A helical minibinder against a glucosamine 6-phosphate N-acetyltransferase-like protein

A phenylalanine on a surface loop offered its aromatic ring to any approaching binder. It belonged to the target, a glucosamine 6-phosphate N-acetyltransferase-like protein from Aristolochia californica. All structures here were modelled, so every effect on binding is a prediction rather than a measurement.

Target sequence: MEKEHTETRSTAEESYPIRLLQLSDKDKGFVDLLKQLTLCDSISDVDLAARFEDISAHGDDHIICVIEENHSQKIIAFGILFIEKKIIRNCGKVGRIEDIVVDFSIRGKHLEQKIIRFLSEHAKSVGCYKIIPDDDDEMNKEFYEKCGFKEKGVVMELYFD

Starting binder, 63 residues: SERLKRIIKRFKRTLKEIQEYLEEIEAKGGLEDEEDRDYYEFLQREYRRVQRNLREAEEELAQ

Structure prediction before any mutation:
Amino acid sequence: MEKEHTETRSTAEESYPIRLLQLSDKDKGFVDLLKQLTLCDSISDVDLAARFEDISAHGDDHIICVIEENHSQKIIAFGILFIEKKIIRNCGKVGRIEDIVVDFSIRGKHLEQKIIRFLSEHAKSVGCYKIIPDDDDEMNKEFYEKCGFKEKGVVMELYFD
Amino acid sequence: SERLKRIIKRFKRTLKEIQEYLEEIEAKGGLEDEEDRDYYEFLQREYRRVQRNLREAEEELAQ
């Protein structure tokens, strides 16, 4: 299993710390990194601030974590988690990973796995009984299996456009 | 539709950049090292994601 040597934890882990998104991260390349997801061209400062306020109002139930690279002070990765509250399983909770983006030029740091671990630990801490990634690419199955996920079905979509 | 044209141009550049990283790893024969193999697989996943998004943008522009 992966081992983070305790002796080196303070220096290696601090190089790529995970924290929650702040609105000022728009000045650290957050939006440019977001554009890797899909049809995002630009987001006005007003729209971004409004959406950030909406998400923040949900507290621990909707979080965006980021990794800021210390030497460049740029956001090089992020992940988004939403906590779905259900009636079943005695009002159980499910974590849903909405997006994980990592700067593709960053090599050898396993940032994707770090973010998945962080989001999974958060979901567990707020009482979720499982976590589900939002990834419909069947070819990514082996990656998620290495992270401890199990395949459970298919994704179906209905577009209203 | 100028927005979609900018997005399409950006995605095409991103795919070219990812392909260059993939080719660099292949040229070094680095698939024996676990870290190089993990990075290669990550780049392949990113390539497929950007490629899929490019197709969606092109389809939307054609409407």

That phenylalanine, target F104, lay against both of the binder's helices. The first helix also ran past the target's K35 to D41 stretch, while the second reached target R107, E112 and the region around N140. Each candidate was made from the current lead, initially this starting design, and compared with it.

Candidate 1, R3K/R45Y, was predicted to impair binding. Binder R3 had hydrogen-bonded to the target's L39 backbone and rested against its D41. Binder R45 had formed a salt bridge with target E112 while lying along N140 and F143. Tyrosine cannot supply that charge, but the candidate could not be placed reliably on the target, so its new contacts were unknown. The starting design stayed.

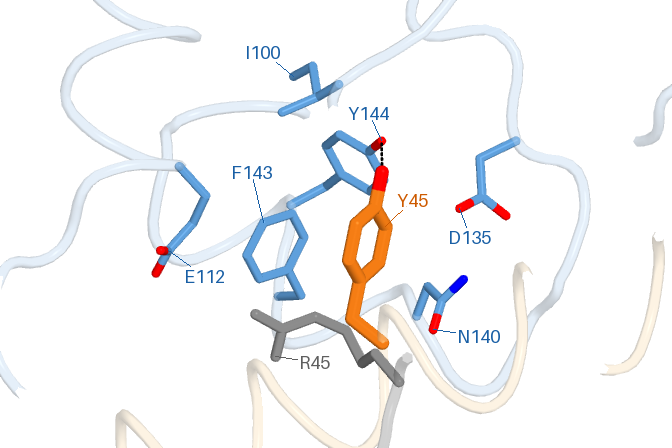
R45Y near target E112, N140 and F143, with the old side chain gray, the new one orange and target residues blue. Throughout, dashed lines are the polar contacts of just the one model drawn; the discussion ignores those that don't recur across predictions.

With E20A/E56I, the modelled interface improved, and candidate 2 became the current lead. Neither glutamate had held a steady contact, and the new alanine made none either. Binder I56 grazed target L39 and Y159, nonpolar company that suits isoleucine. Elsewhere, binder N53 settled against target L39 and binder E46 hydrogen-bonded to target Q36. These modest gains did not reveal which change mattered.

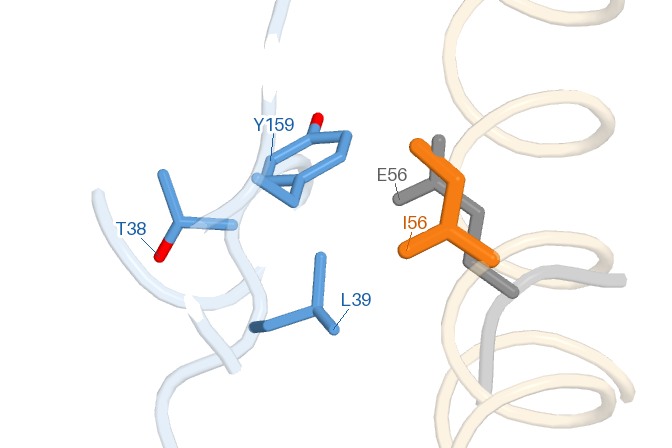
E56I with target T38, L39 and Y159.

Candidate 3, I7E/E60R, was expected to reduce affinity and was dropped. Binder I7 had nestled against target L39, C40 and D41. Glutamate found backbone hydrogen bonds there, but brought its negative charge close to D41, and repulsion may have outweighed them. Binder F11 also lost touch with target L37. Position 60 only brushed target L39 before and after.

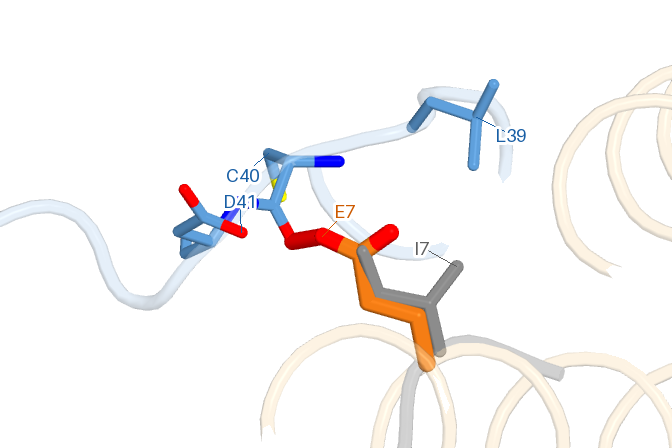
I7E with target L39, C40 and D41.

Y39D/R48Q, candidate 4, was computed to be unfavorable. Binder Y39 had hydrogen-bonded to the target's F104 backbone; the shorter aspartate bonded to the G108 backbone instead, still touching R107. Glutamine at binder position 48 stayed against target M139 but lacked arginine's salt bridge to D137 and hydrogen bond to N140. Either loss could have mattered. New salt bridges elsewhere did not compensate, and the current lead stood.

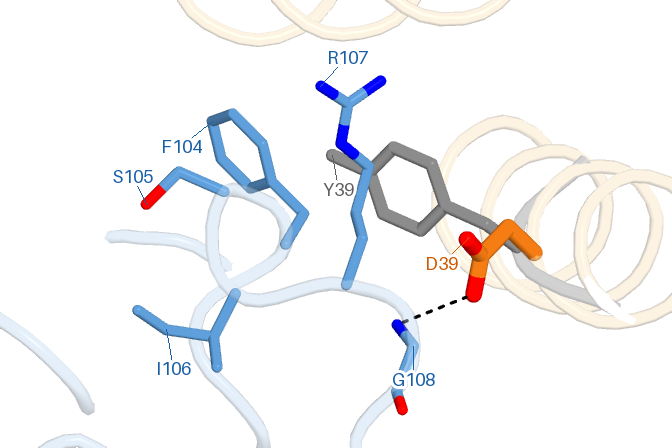
Y39D beside the target loop from F104 to G108.

Candidate 5 combined R3S/T14N/E17K/D36E and was predicted to stabilize the complex. The small serine added a hydrogen bond to target D41. Binder N14 stayed against target F104, as threonine had, while its amide reached the target's Q36 backbone. Binder K17 kept the F104 contact, and binder E36 kept the salt bridge to target R107. The added hydrogen bonds offered a plausible explanation, though no change was isolated. All four were carried forward.

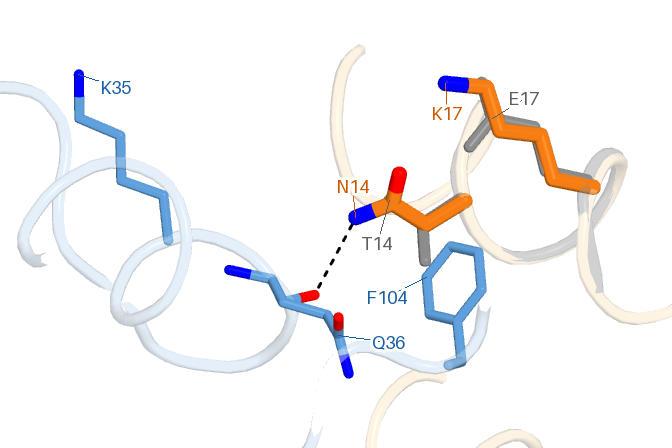
T14N and E17K with target K35, Q36 and F104.

The modelled interface deteriorated with F11I, and candidate 6 was discarded. Binder F11 had spread its ring across target L37, T38 and L39, whereas isoleucine made no steady contact. Binder N14 also lost its bond to the target's Q36 backbone. Being hydrophobic was apparently insufficient here without the ring's reach and shape.

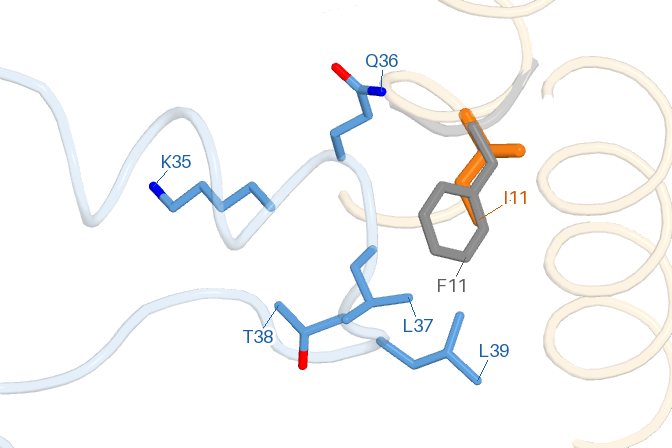
F11I beside target residues K35 to L39.

Y21L/E35D was expected to enhance affinity, making candidate 7 the current lead. Leucine gave up tyrosine's contact with target S105 but kept a nonpolar surface against F104. Binder E35 had only skimmed target G108 and H110, while the shorter aspartate hydrogen-bonded to H110. A better-placed carboxylate may have helped, although the pair was not separated.

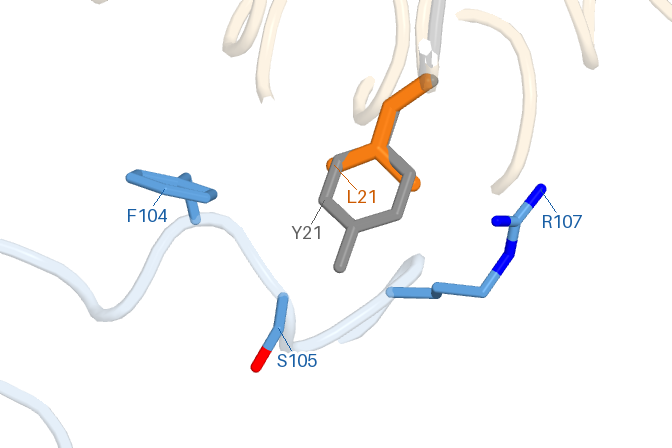
Y21L with target F104, S105 and R107.

Candidate 8, Y39L, was predicted to impair binding severely and was rejected. Leucine still touched target R107, but lost tyrosine's contact with I106 and its hydrogen bond to the F104 backbone. Aspartate had forfeited the same bond in candidate 4. Together, these results suggested that this loop needed a long ring carrying a hydrogen-bond donor at its tip.

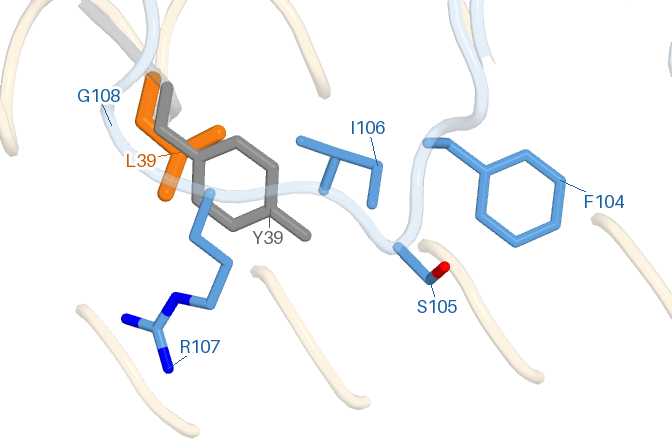
Y39L with target F104, I106 and R107.

For candidate 9, E24H/D35R, the computed effect was unfavorable. Histidine abandoned binder E24's salt bridge to target R107. Arginine lost binder D35's hydrogen bond to target H110 and merely grazed G108, and binder D38 let go of H110 too. Removing acids and adding positive charge probably suited this basic loop poorly. Neither change was kept.

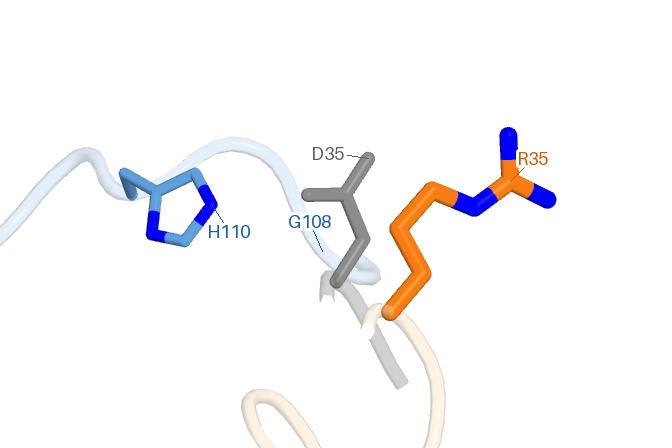
D35R with target G108 and H110.

F11W/R48Q was predicted to destabilize the complex, so candidate 10 was set aside. Tryptophan preserved phenylalanine's contacts with target L37, T38 and L39 and added hydrogen bonds to the K35 and Q36 backbone. However, binder R10 and N14 lost backbone bonds along that stretch, perhaps displaced by the larger ring. Binder Q48 again gave up target D137 and N140, so tryptophan could not be blamed alone.

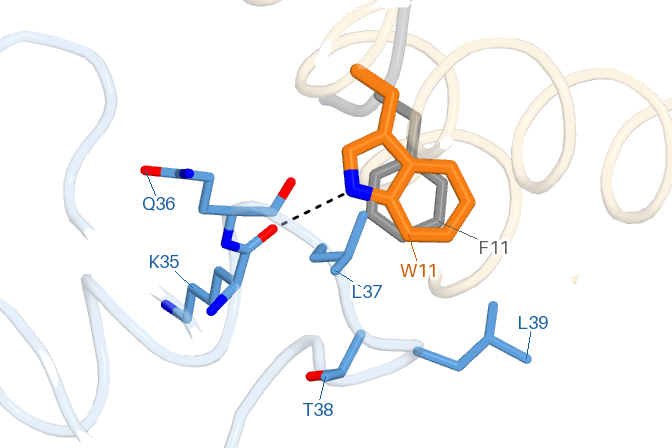
F11W beside target residues K35 to L39.

Candidate 11 carried S3R/R6K/R10Q/N14V, and the modelled interface deteriorated sharply. Binder R3 replaced serine's hydrogen bond with a salt bridge to target D41, while binder K6 lost the bridge that R6 had made there. Binder R10 had bonded to the backbone of target K35, T38 and C40, but glutamine scarcely reached K35. Valine retained the contact with target F104 but had no side-chain donor for the Q36 backbone. Dismantling this network was the likely cost, and the current lead remained.

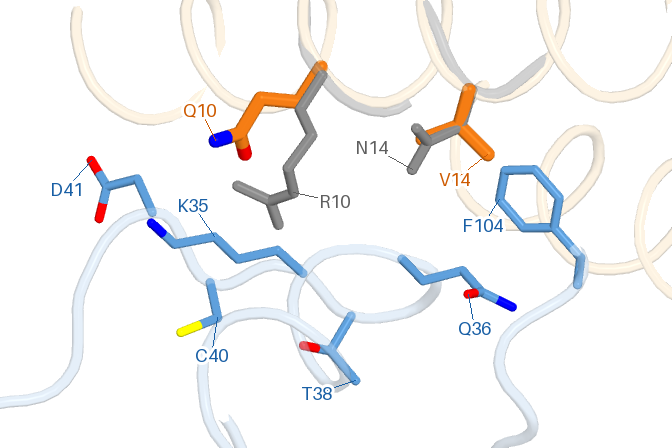
R10Q and N14V with target K35, Q36, T38, C40, D41 and F104.

R6H/A57L, candidate 12, was expected to reduce affinity and went no further. Histidine, shorter and mostly uncharged, lost binder R6's salt bridge to target D41 and held no steady contact. Neighboring contacts along the first helix loosened too. Leucine touched target L39 just as alanine had, leaving the missing bridge as the more evident explanation.

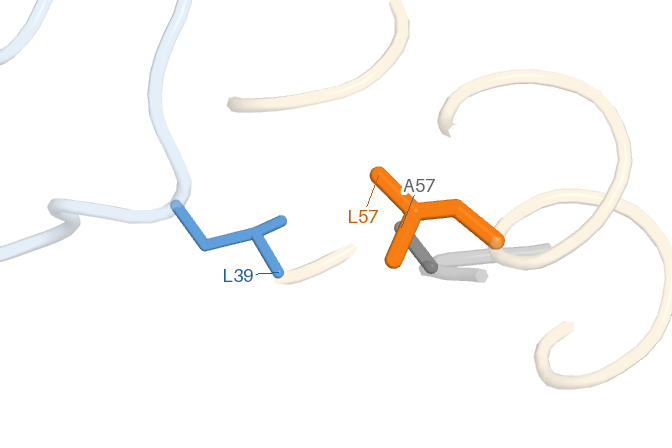
A57L with target L39.

Predicted binding was essentially unchanged by E24L/Q63M, and candidate 13 was not adopted. Leucine removed binder E24's salt bridge to target R107, and methionine weakened the binder tail's contact with target D161. Unless the effects cancelled, both contacts were dispensable. This hinted that D35R had been the costlier change in candidate 9.

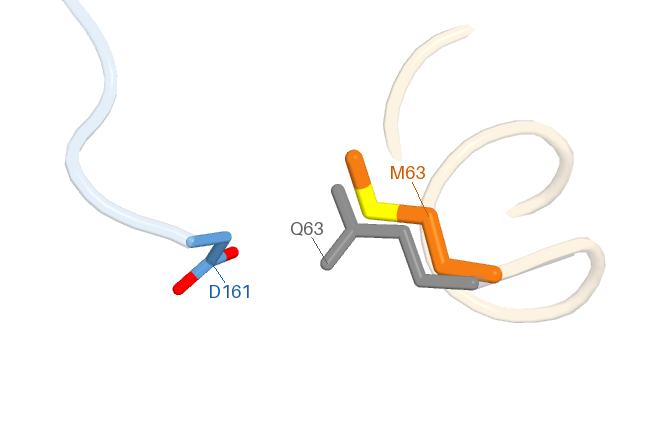
Q63M with target D161.

Candidate 14, E46T, was predicted to improve binding and became the current lead. Binder E46 had hydrogen-bonded to target Q36, whereas threonine sat against L37. Nearby, binder R49 exchanged salt bridges with target E112 and D135 for a bond to the I100 backbone, and binder F42 gained contact with target E112. A compact, uncharged side chain probably fitted beside the leucine better than a carboxylate did.

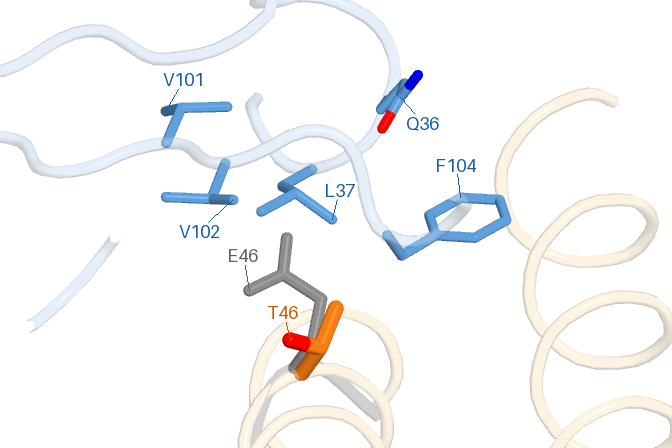
E46T with target Q36, L37, V102 and F104.

I7L was computed to be unfavorable, and candidate 15 was dropped. Leucine kept isoleucine's contact with target D41 but lost L39 and C40. Because these side chains are isomers, the position of the branch seemed to matter. Isoleucine had now outperformed both a charged and a nonpolar replacement, though the former had come with another change.

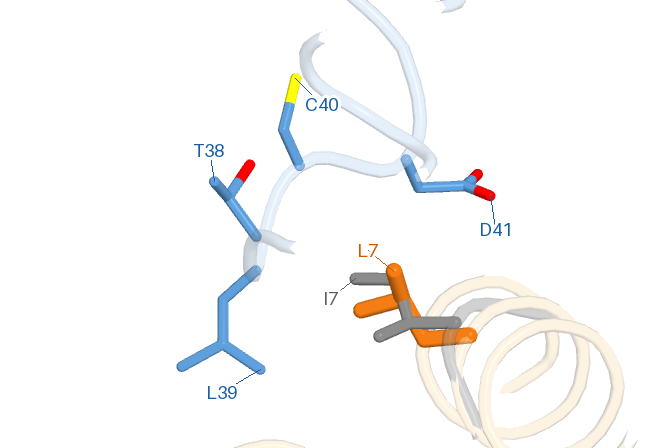
I7L with target L39, C40 and D41.

Candidate 16, I25W/R45F, was predicted to destabilize the complex greatly and was rejected. Position 25 hardly reached target R107 with either side chain. Phenylalanine kept binder R45's contacts with target N140 and F143 and added Y144, but sacrificed the salt bridge to E112. As with tyrosine in candidate 1, a ring seemed a poor substitute for that charge, although neither was tested alone. Binder Y39 also slipped from target I106.

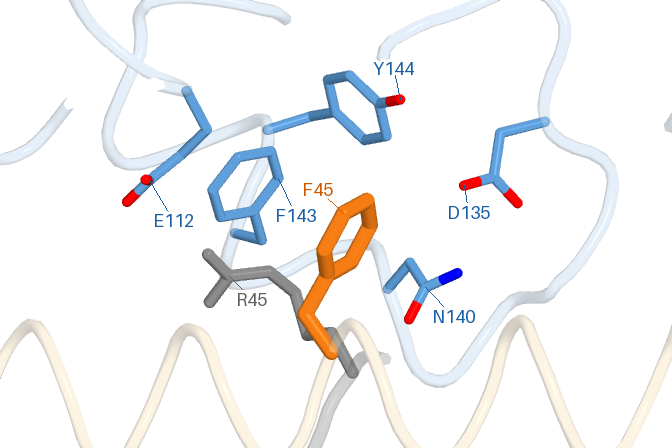
R45F with target E112, N140, F143 and Y144.

The best design overall was candidate 14, carrying R3S/T14N/E17K/E20A/Y21L/E35D/D36E/E46T/E56I. Its interface was modelled with confidence, and it was predicted to bind far better than the starting design.

Final binder: SESLKRIIKRFKRNLKKIQALLEEIEAKGGLEDEDERDYYEFLQRTYRRVQRNLRIAEEELAQ

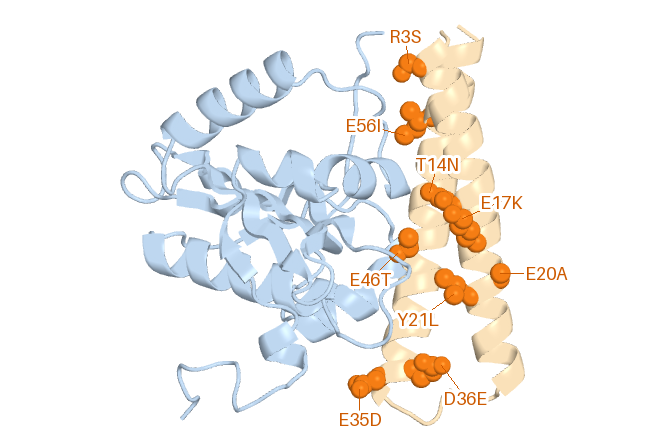
The final complex, with the target pale blue, the binder pale orange and side chains that differ from the start as orange spheres.

The predictions favored a binder that surrounded target F104 with nonpolar surface from I18, L21, F42 and L43, and bonded to its backbone through Y39. Along the target's L37 to C40 stretch, they favored precise shapes: isoleucine at binder position 7, phenylalanine at 11 and a compact threonine at 46. These preferences at 39, 7, 11 and 46 had the firmest support, since each was tested by a single change.

Evidence from combined changes favored polar partners around that core. Binder S3, R6, R10 and N14 served target D41 and the nearby backbone. Binder R45 and R48 paired with target E112 and D137, while acids at binder positions 35, 36 and 38 met target R107 and H110. Positions 24 and 63 appeared more forgiving. The predictions argued against placing an acid beside target D41 or a positive charge near H110, trading the salt-bridging arginines for neutral residues, and assuming that one hydrophobic side chain could stand in for another.